Scientist: The binder covers a surface made largely of loops, with exposed aromatic side chains and a few short stretches of strand and helix. The target is a transglutaminase-like domain-containing protein from Alphaproteobacteria.

Target sequence: MLLLLILVALGGAGRTATAQEVIHVCHGYGCWFRTILHLGPADARRFAAIFASGRRSPAAERAAIAAAVRYFERRVFDVIGVRDEPGSRFGASGERGQMDCIDESTNTRALLLYLAGRGLLRHHTVGAIASRGFLLDGRYFHSTAVIRDAEGTEWAVDSWYAPMGEAPDILPLAEWKAQGYSSRSARQAH

Starting minibinder, 66 residues: VSFFMYNLFMMVKFFFVQKIVDSGEDEEDYKKDTAFNKEAYDFLRENEDDDDADEEFLKIVLKYAQ

This is the structural model for those sequences.
């Protein structure tokens, strides 16, 4: 009986670490295109190295998430081959490699789920994508990926404002939801 | 295009994209999203300089709420 329980425990632990190798990267505004990014053993080793220094605290893990987003966006460029232009313009919908906030938040959440599935998120869980800017409230729609810490505080992980390959904004979600009434696009690469 | 049309378009796209991701890339959800893109995009382009088209755009959106 005891040997049977040990074998079941060992047999159950090994499978989940190798399951996910693919992210469908959204681009072209509103996930118009979906390009496959294959994350192999070298990518897994890089993410593990990034999160080794993030183990100590929730704040250190958020810094590791920022570094992981930077690395991920370089890998996205490897498979799309086109750099996202700064800002948003309506005429860019359907243009390969151009991204709106829906593309950015969807891709960031896919990365966070990949990291969680590899056991790399010790201090946060992955939440649903959050949004602001509804109908007539005086600001444009914007969305962000979300992580939740052990105290129940939610944090935005928003890579839209930073130029591609640079660190995302990571801040309390309540603070993020209060923004959007003033232009921040001047800080992007145009 | 008004704040209303832009925000409504983005809110609907947000829900379509979440549904596709949550459904594991179901073909019918993808076809529905593609049809919405085509009709909504054509309308927004035709009415780019017209801020009085909110009700007509809402009618387009409601076709895809079923």
């Amino acid at each position: 009986m005891l040997l049977l329980l040990i074998l079941v425990a060992l047999g159950g632990a090994g499978r989940t670490a190798t399951a996910q190798e693919v992210i469908h990267v959204c681009h072209g505004y509103g996930c118009w295109f979906r390009t496959i990014l294959h994350l192999g053993p070298a990518d897994a080793r890089r993410f593990a190295a990034i999160f080794a220094s993030g183990r100590r605290s929730p704040a250190a893990e958020r810094a590791a998430i920022a570094a992981a987003v930077r690395y991920f966006e370089r890998r996205v460029f490897d498979v799309i081959g086109v750099r996202d232009e700064p800002g948003s313009r309506f005429g860019a919908s359907g243009e390969r490699g151009q991204m709106d906030c829906i593309d950015e938040s969807t891709n960031t959440r896919a990365l966070l789920l990949y990291l969680a599935g590899r056991g790399l998120l010790r201090h946060h869980t992955v939440g649903a994508i959050a949004s602001r800017g509804f109908l007539l409230d005086g600001r444009y729609f914007h969305s962000t990926a979300v992580i939740r810490d052990a105290e129940g505080t939610e944090w935005a992980v928003d890579s839209w404002y930073a130029p591609m390959g640079e660190a995302p904004d990571i801040l309390p979600l309540a603070e993020w939801k209060a923004q959007g009434y003033s232009s921040r696009s001047a800080r992007q690469a145009h | 295009v008004s704040f209303f049309m832009y925000n409504l378009f983005m809110m609907v796209k947000f829900f379509f994209v979440q549904k596709i991701v949550d459904s594991g890339e179901d073909e019918e959800d993808y076809k529905k999203d593609t049809a919405f893109n085509k009709e909504a995009y054509d309308f927004l382009r035709e009415n780019e300089d017209d801020d009085d088209a909110d009700e007509e755009f809402l009618k387009i959106v409601l076709k895809y709420a079923q």

How do they fit together?

Colleague: The binder's first helix runs from the target's L135–F141 loop across I102 to G30 and C31. Its second helix meets target W32 and F90. All structures and outcomes here are computed, with effects on binding assessed from models of the complex rather than measured.

Scientist: What does N37→I do in the second helix?

Colleague: Binder N37 rests against target W32. The variant is an equally good predicted binder, so the parent sequence, our best so far, stays. Isoleucine also touches W32, and its greater hydrophobicity apparently adds little.

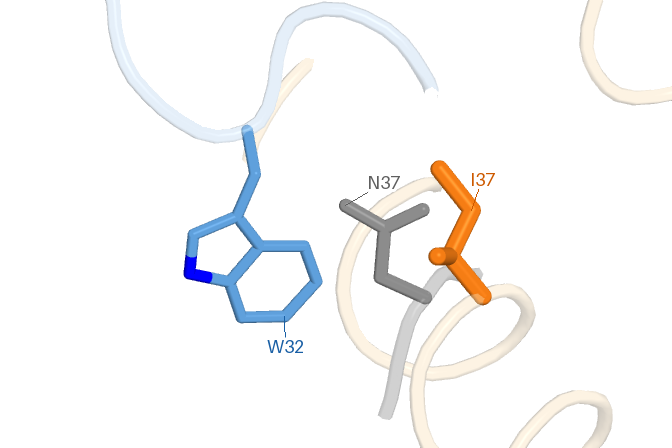
N37→I beside target W32, with the old side chain gray, the new one orange and target residues blue. Only one of the repeated predictions is pictured each time, with dashes for its possible hydrogen bonds; the text goes by what most predictions agree on, which may be fewer bonds.

Scientist: And M10→Y, in the first helix?

Colleague: The methionine lies against target I102 and F141. This is neither a better nor a poorer predicted binder, and it isn't kept. Tyrosine retains both contacts, reaches target F90 and hydrogen-bonds to D100, while binder L8 loses target L135. The gains and loss may offset each other.

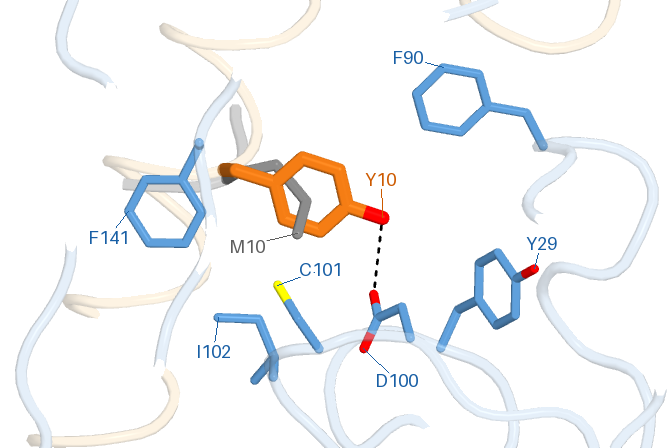
M10→Y among target F90, D100, I102 and F141.

Scientist: What about N37→L?

Colleague: Again the asparagine beside target W32 is replaced. The variant is a comparable predicted binder, and N37 stays. Leucine keeps that contact, as isoleucine does, suggesting that the ring accepts either polar or aliphatic neighbours.

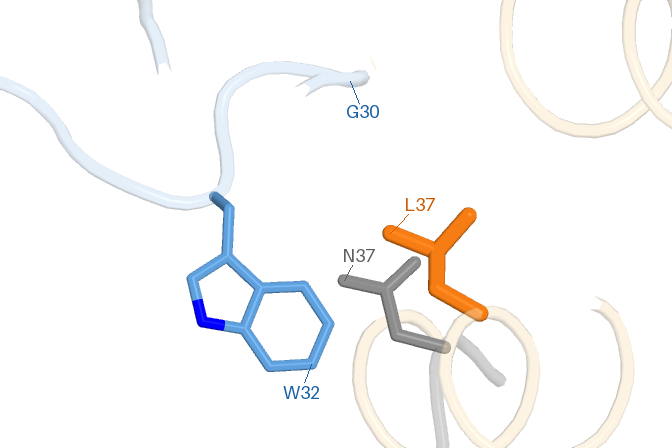
N37→L near target G30 and W32.

Scientist: Suppose F3→K and V17→T come together?

Colleague: In the first helix, F3 touches target G138, R139 and Y140, and V17 touches target G30, C31 and I102. As a predicted binder the variant is about level, and neither swap is retained. Lysine hydrogen-bonds to the target backbone at G138 and threonine at G30, perhaps compensating for lost hydrophobic surface.

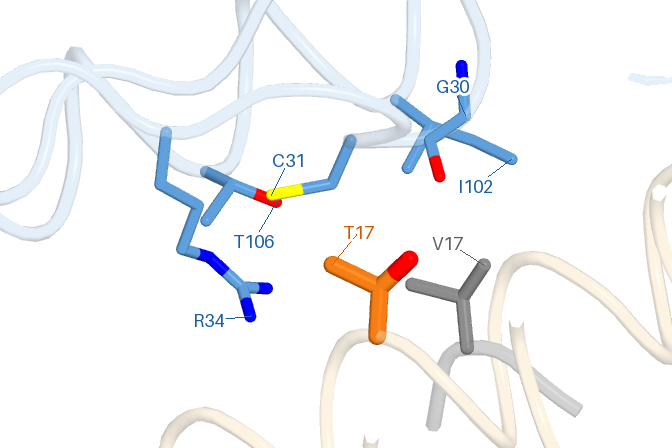
V17→T near target G30, C31, I102 and T106.

Scientist: How does R45→W fare?

Colleague: This second-helix arginine leans on target F90. The result is a similar predicted binder, so arginine remains. Tryptophan covers target F90 and G91, but binder Y41 loses F90, so the large ring may just redistribute the packing.

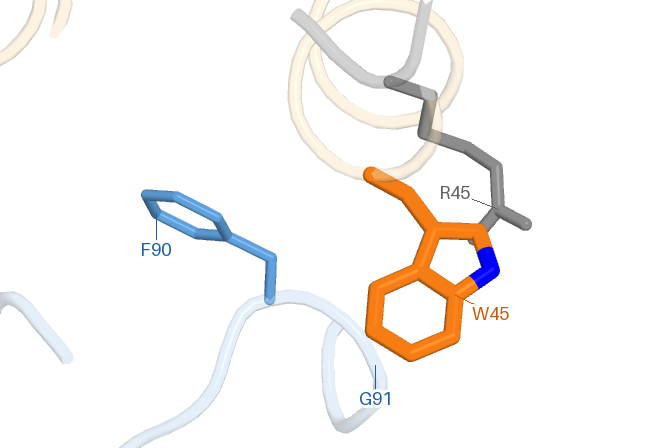
R45→W beside target F90 and G91.

Scientist: What happens with L8→P and F14→Y?

Colleague: Both are in the first helix, where L8 meets target L135 and F14 nestles among target I102, I129, F141 and S143. The variant is a far poorer predicted binder and is dropped. It has no reliably modelled position on the target. Proline may disrupt the helix, or tyrosine's hydroxyl may fit badly in a mostly nonpolar pocket, but the effects can't be separated.

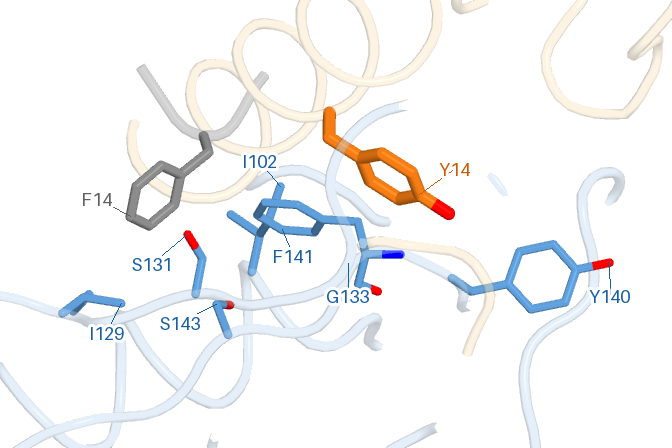
F14→Y, with the variant laid onto the parent's pose, among target I102, I129, F141 and S143.

Scientist: And F4→Y with R45→T?

Colleague: F4, early in the first helix, contacts target L135, while R45 contacts target F90. This makes much the same predicted binder, leaving the parent sequence unchanged. Tyrosine keeps L135, whereas threonine makes no consistent contact. The arginine seems dispensable in this background.

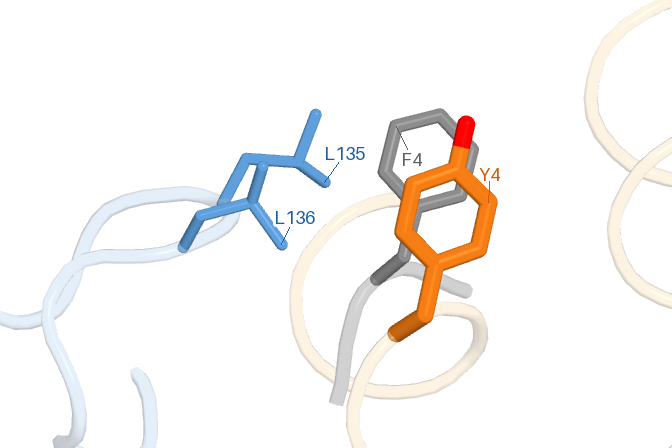
F4→Y beside target L135 and L136.

Scientist: What about E25→Y, in the loop after the first helix?

Colleague: The glutamate forms a salt bridge with target R34. The swap gives a better predicted binder and becomes the parent sequence. Tyrosine lies against both H24 and R34 on the target's strands. Aromatic rings pair well with histidine and arginine, which probably offers more than a salt bridge competing with water.

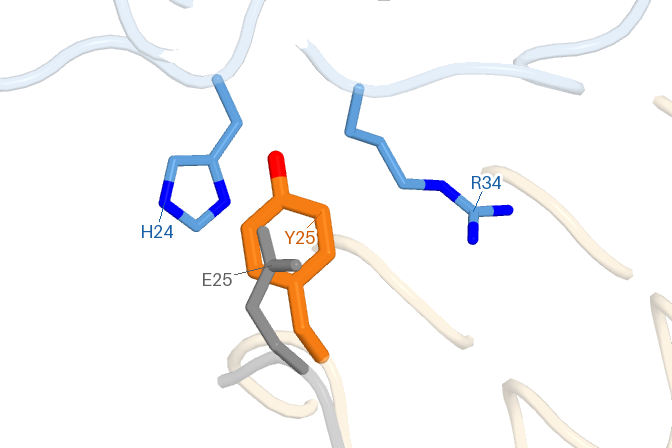
E25→Y beside target H24 and R34.

Scientist: On that parent, what do M11→E and K13→Q do?

Colleague: In the first helix, M11 touches target F134, L135 and F141, and K13 hydrogen-bonds to the backbone of target G30. The variant is a better predicted binder, and both swaps carry forward. Glutamate touches only F141, while glutamine lies against target G30 and I102. Hydrogen bonds appear elsewhere, from binder N7 to the target's G133 backbone, binder Q18 to target T106, and binder N37 to the target's Y29 backbone. The helices may settle more favorably, though neither swap can be credited alone.

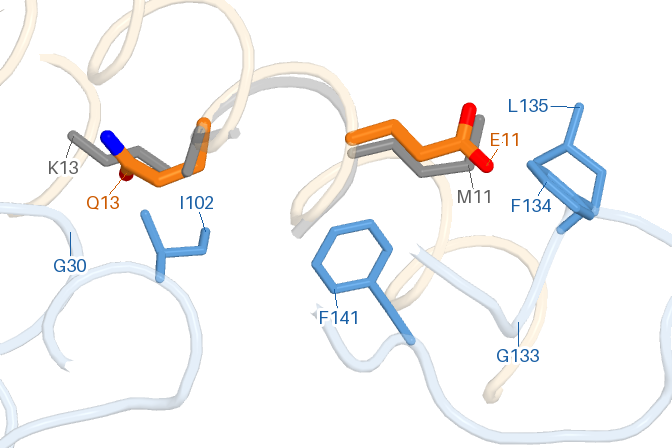
M11→E and K13→Q with target G30, I102, F134, L135 and F141.

Scientist: How about V17→M with Y25→Q?

Colleague: V17 now sits among target G30, C31, I102 and T106, and Y25 both packs and hydrogen-bonds with target H24 and R34. A far poorer predicted binder results, and neither swap is kept. Methionine holds only C31 and I102, glutamine has no stable contact, and binder Q18 loses its bond to target T106. Losing the ring is a plausible cost, but the longer methionine could contribute too.

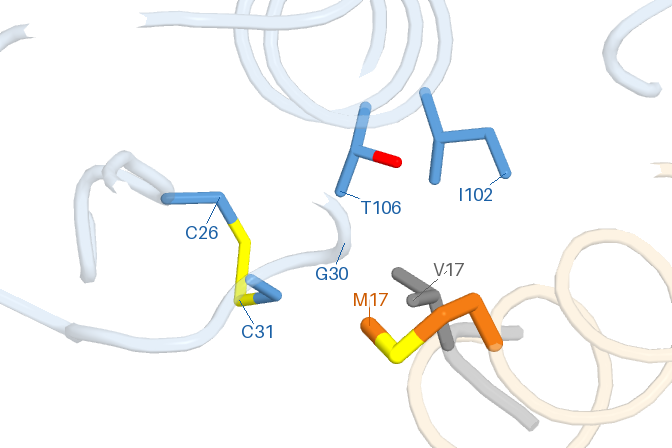
V17→M among target C26, G30, C31, I102 and T106.

Scientist: What does N7→F do by itself?

Colleague: This first-helix asparagine hydrogen-bonds to the target backbone at G133, F134, R139 and F141. The variant is a poorer predicted binder, so N7 stays. Phenylalanine presses against target G133, F134, Y140 and F141, but its ring cannot make those bonds. Despite its oily side chains, this loop seems to need a polar partner for its backbone.

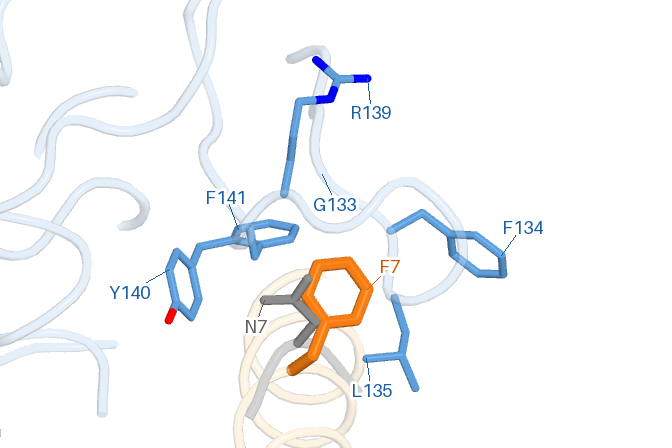
N7→F beside target G133, F134, R139, Y140 and F141.

Scientist: And V1→M with V17→T?

Colleague: At the binder's tip, the V1 backbone hydrogen-bonds to target R184, while V17 sits by target G30, C31, I102 and T106. Together the swaps make a much poorer predicted binder and are discarded. Methionine touches target F90 instead. Threonine bonds to the G30 backbone but packs only against I102, and binder N37 loses its bond to target Y29. Since V17→T is tolerated alongside F3→K in the starting sequence, the cost may come from methionine or from the changed background.

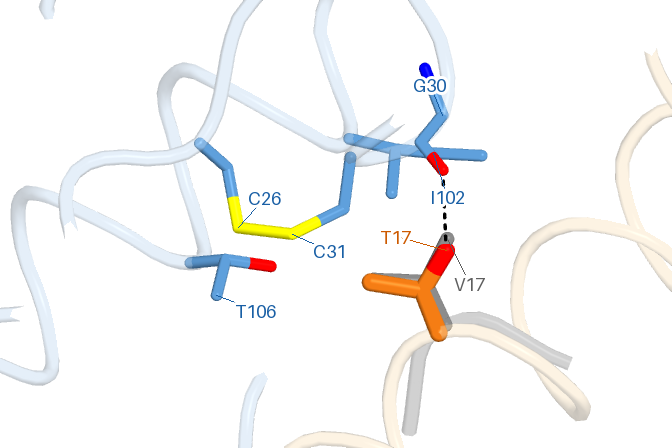
V17→T among target C26, G30, C31, I102 and T106.

Scientist: What about N7→Y and R45→M?

Colleague: N7 holds the target loop's backbone, and R45 now contacts target F90 and G91 and hydrogen-bonds to S93. This variant is a far poorer predicted binder, so the parent sequence stands. Tyrosine touches only target L135, and methionine only F90. The lost hydrogen bonds probably matter, consistent with N7→F, though each swap's share is unknown.

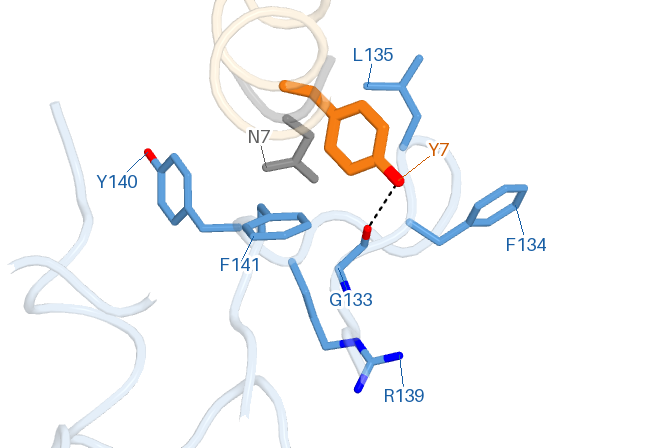
N7→Y beside target G133, F134, L135, R139 and F141.

Scientist: And K38→W with R45→F, both in the second helix?

Colleague: K38 lies along target W32, and R45 meets target F90, G91 and S93. The pair yields a much poorer predicted binder and isn't carried forward. Tryptophan stays on W32, but phenylalanine only grazes F90. Although new polar contacts form elsewhere, binder Y25 loses its packing with target H24 and R34, and binder Q18 its bond to target T106. The bulky rings may shift the whole binder.

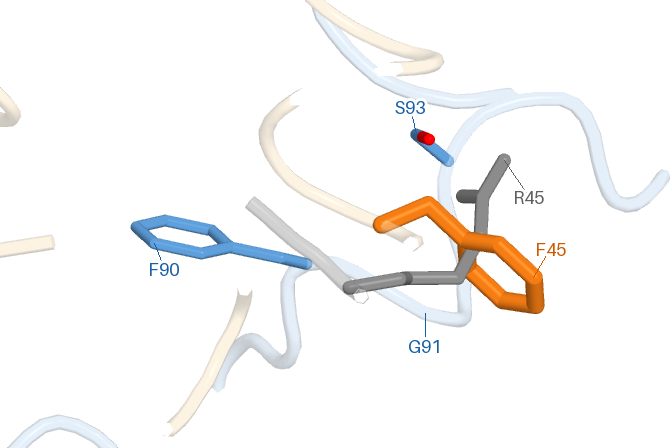
R45→F near target F90, G91 and S93.

Scientist: What do F15→V and T34→K give?

Colleague: F15, in the first helix, has no lasting target contact, and T34, in the second, touches target W32. The variant is a better predicted binder and becomes the parent sequence. Valine likewise stays off the target, and lysine still touches W32, so the contacts don't explain the gain. Lysine's long, positively charged side chain might suit the ring, or valine might alter the binder's own packing.

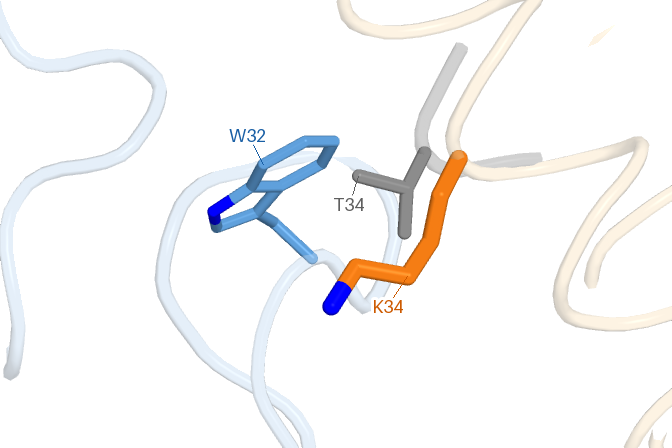
T34→K beside target W32.

Scientist: Which design is best overall?

Colleague: That one, carrying M11→E, K13→Q, F15→V, E25→Y and T34→K. It is a far better predicted binder than the start, with a confidently modelled interface.

Final sequence: VSFFMYNLFMEVQFVFVQKIVDSGYDEEDYKKDKAFNKEAYDFLRENEDDDDADEEFLKIVLKYAQ

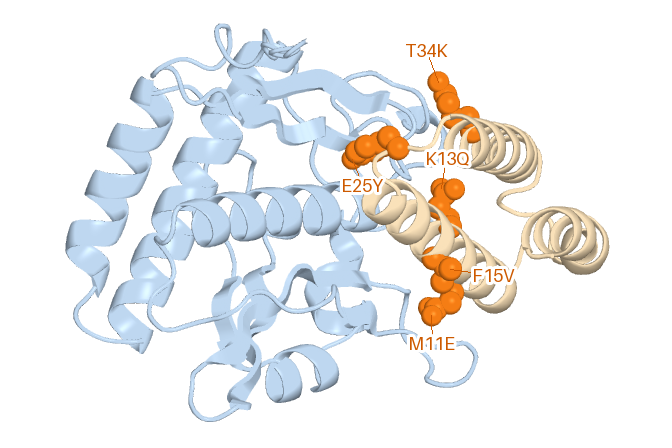
The final complex, with the target pale blue, the binder pale orange and side chains that differ from the start as orange spheres.

Scientist: So what does this target want from a binder?

Colleague: The predictions most clearly favor asparagine at binder position 7, bonding to the backbone of the target's G133–F141 loop, and tyrosine at 25, against target H24 and R34. Single swaps support both.

Elsewhere the evidence is less direct. Nonpolar binder residues F3, F4 and L8 cover that loop, while M10, F14 and V17 surround target I102. Binder K34, N37 and K38 flank target W32, and binder Y41, L44 and R45 gather around target F90. The binder's E11 and Q13 are favored as a pair, as are its V15 and K34.

The predictions argue against aromatic rings at position 7. They also disfavor the combinations of proline at 8 with tyrosine at 14, methionine at 17 with glutamine at 25, methionine at 1 with threonine at 17, and bulky rings at both 38 and 45. Extra hydrophobic bulk alone brings no predicted gain at 37 or 45, so the favored binder covers the target's aromatic side chains while keeping polar partners for its backbone.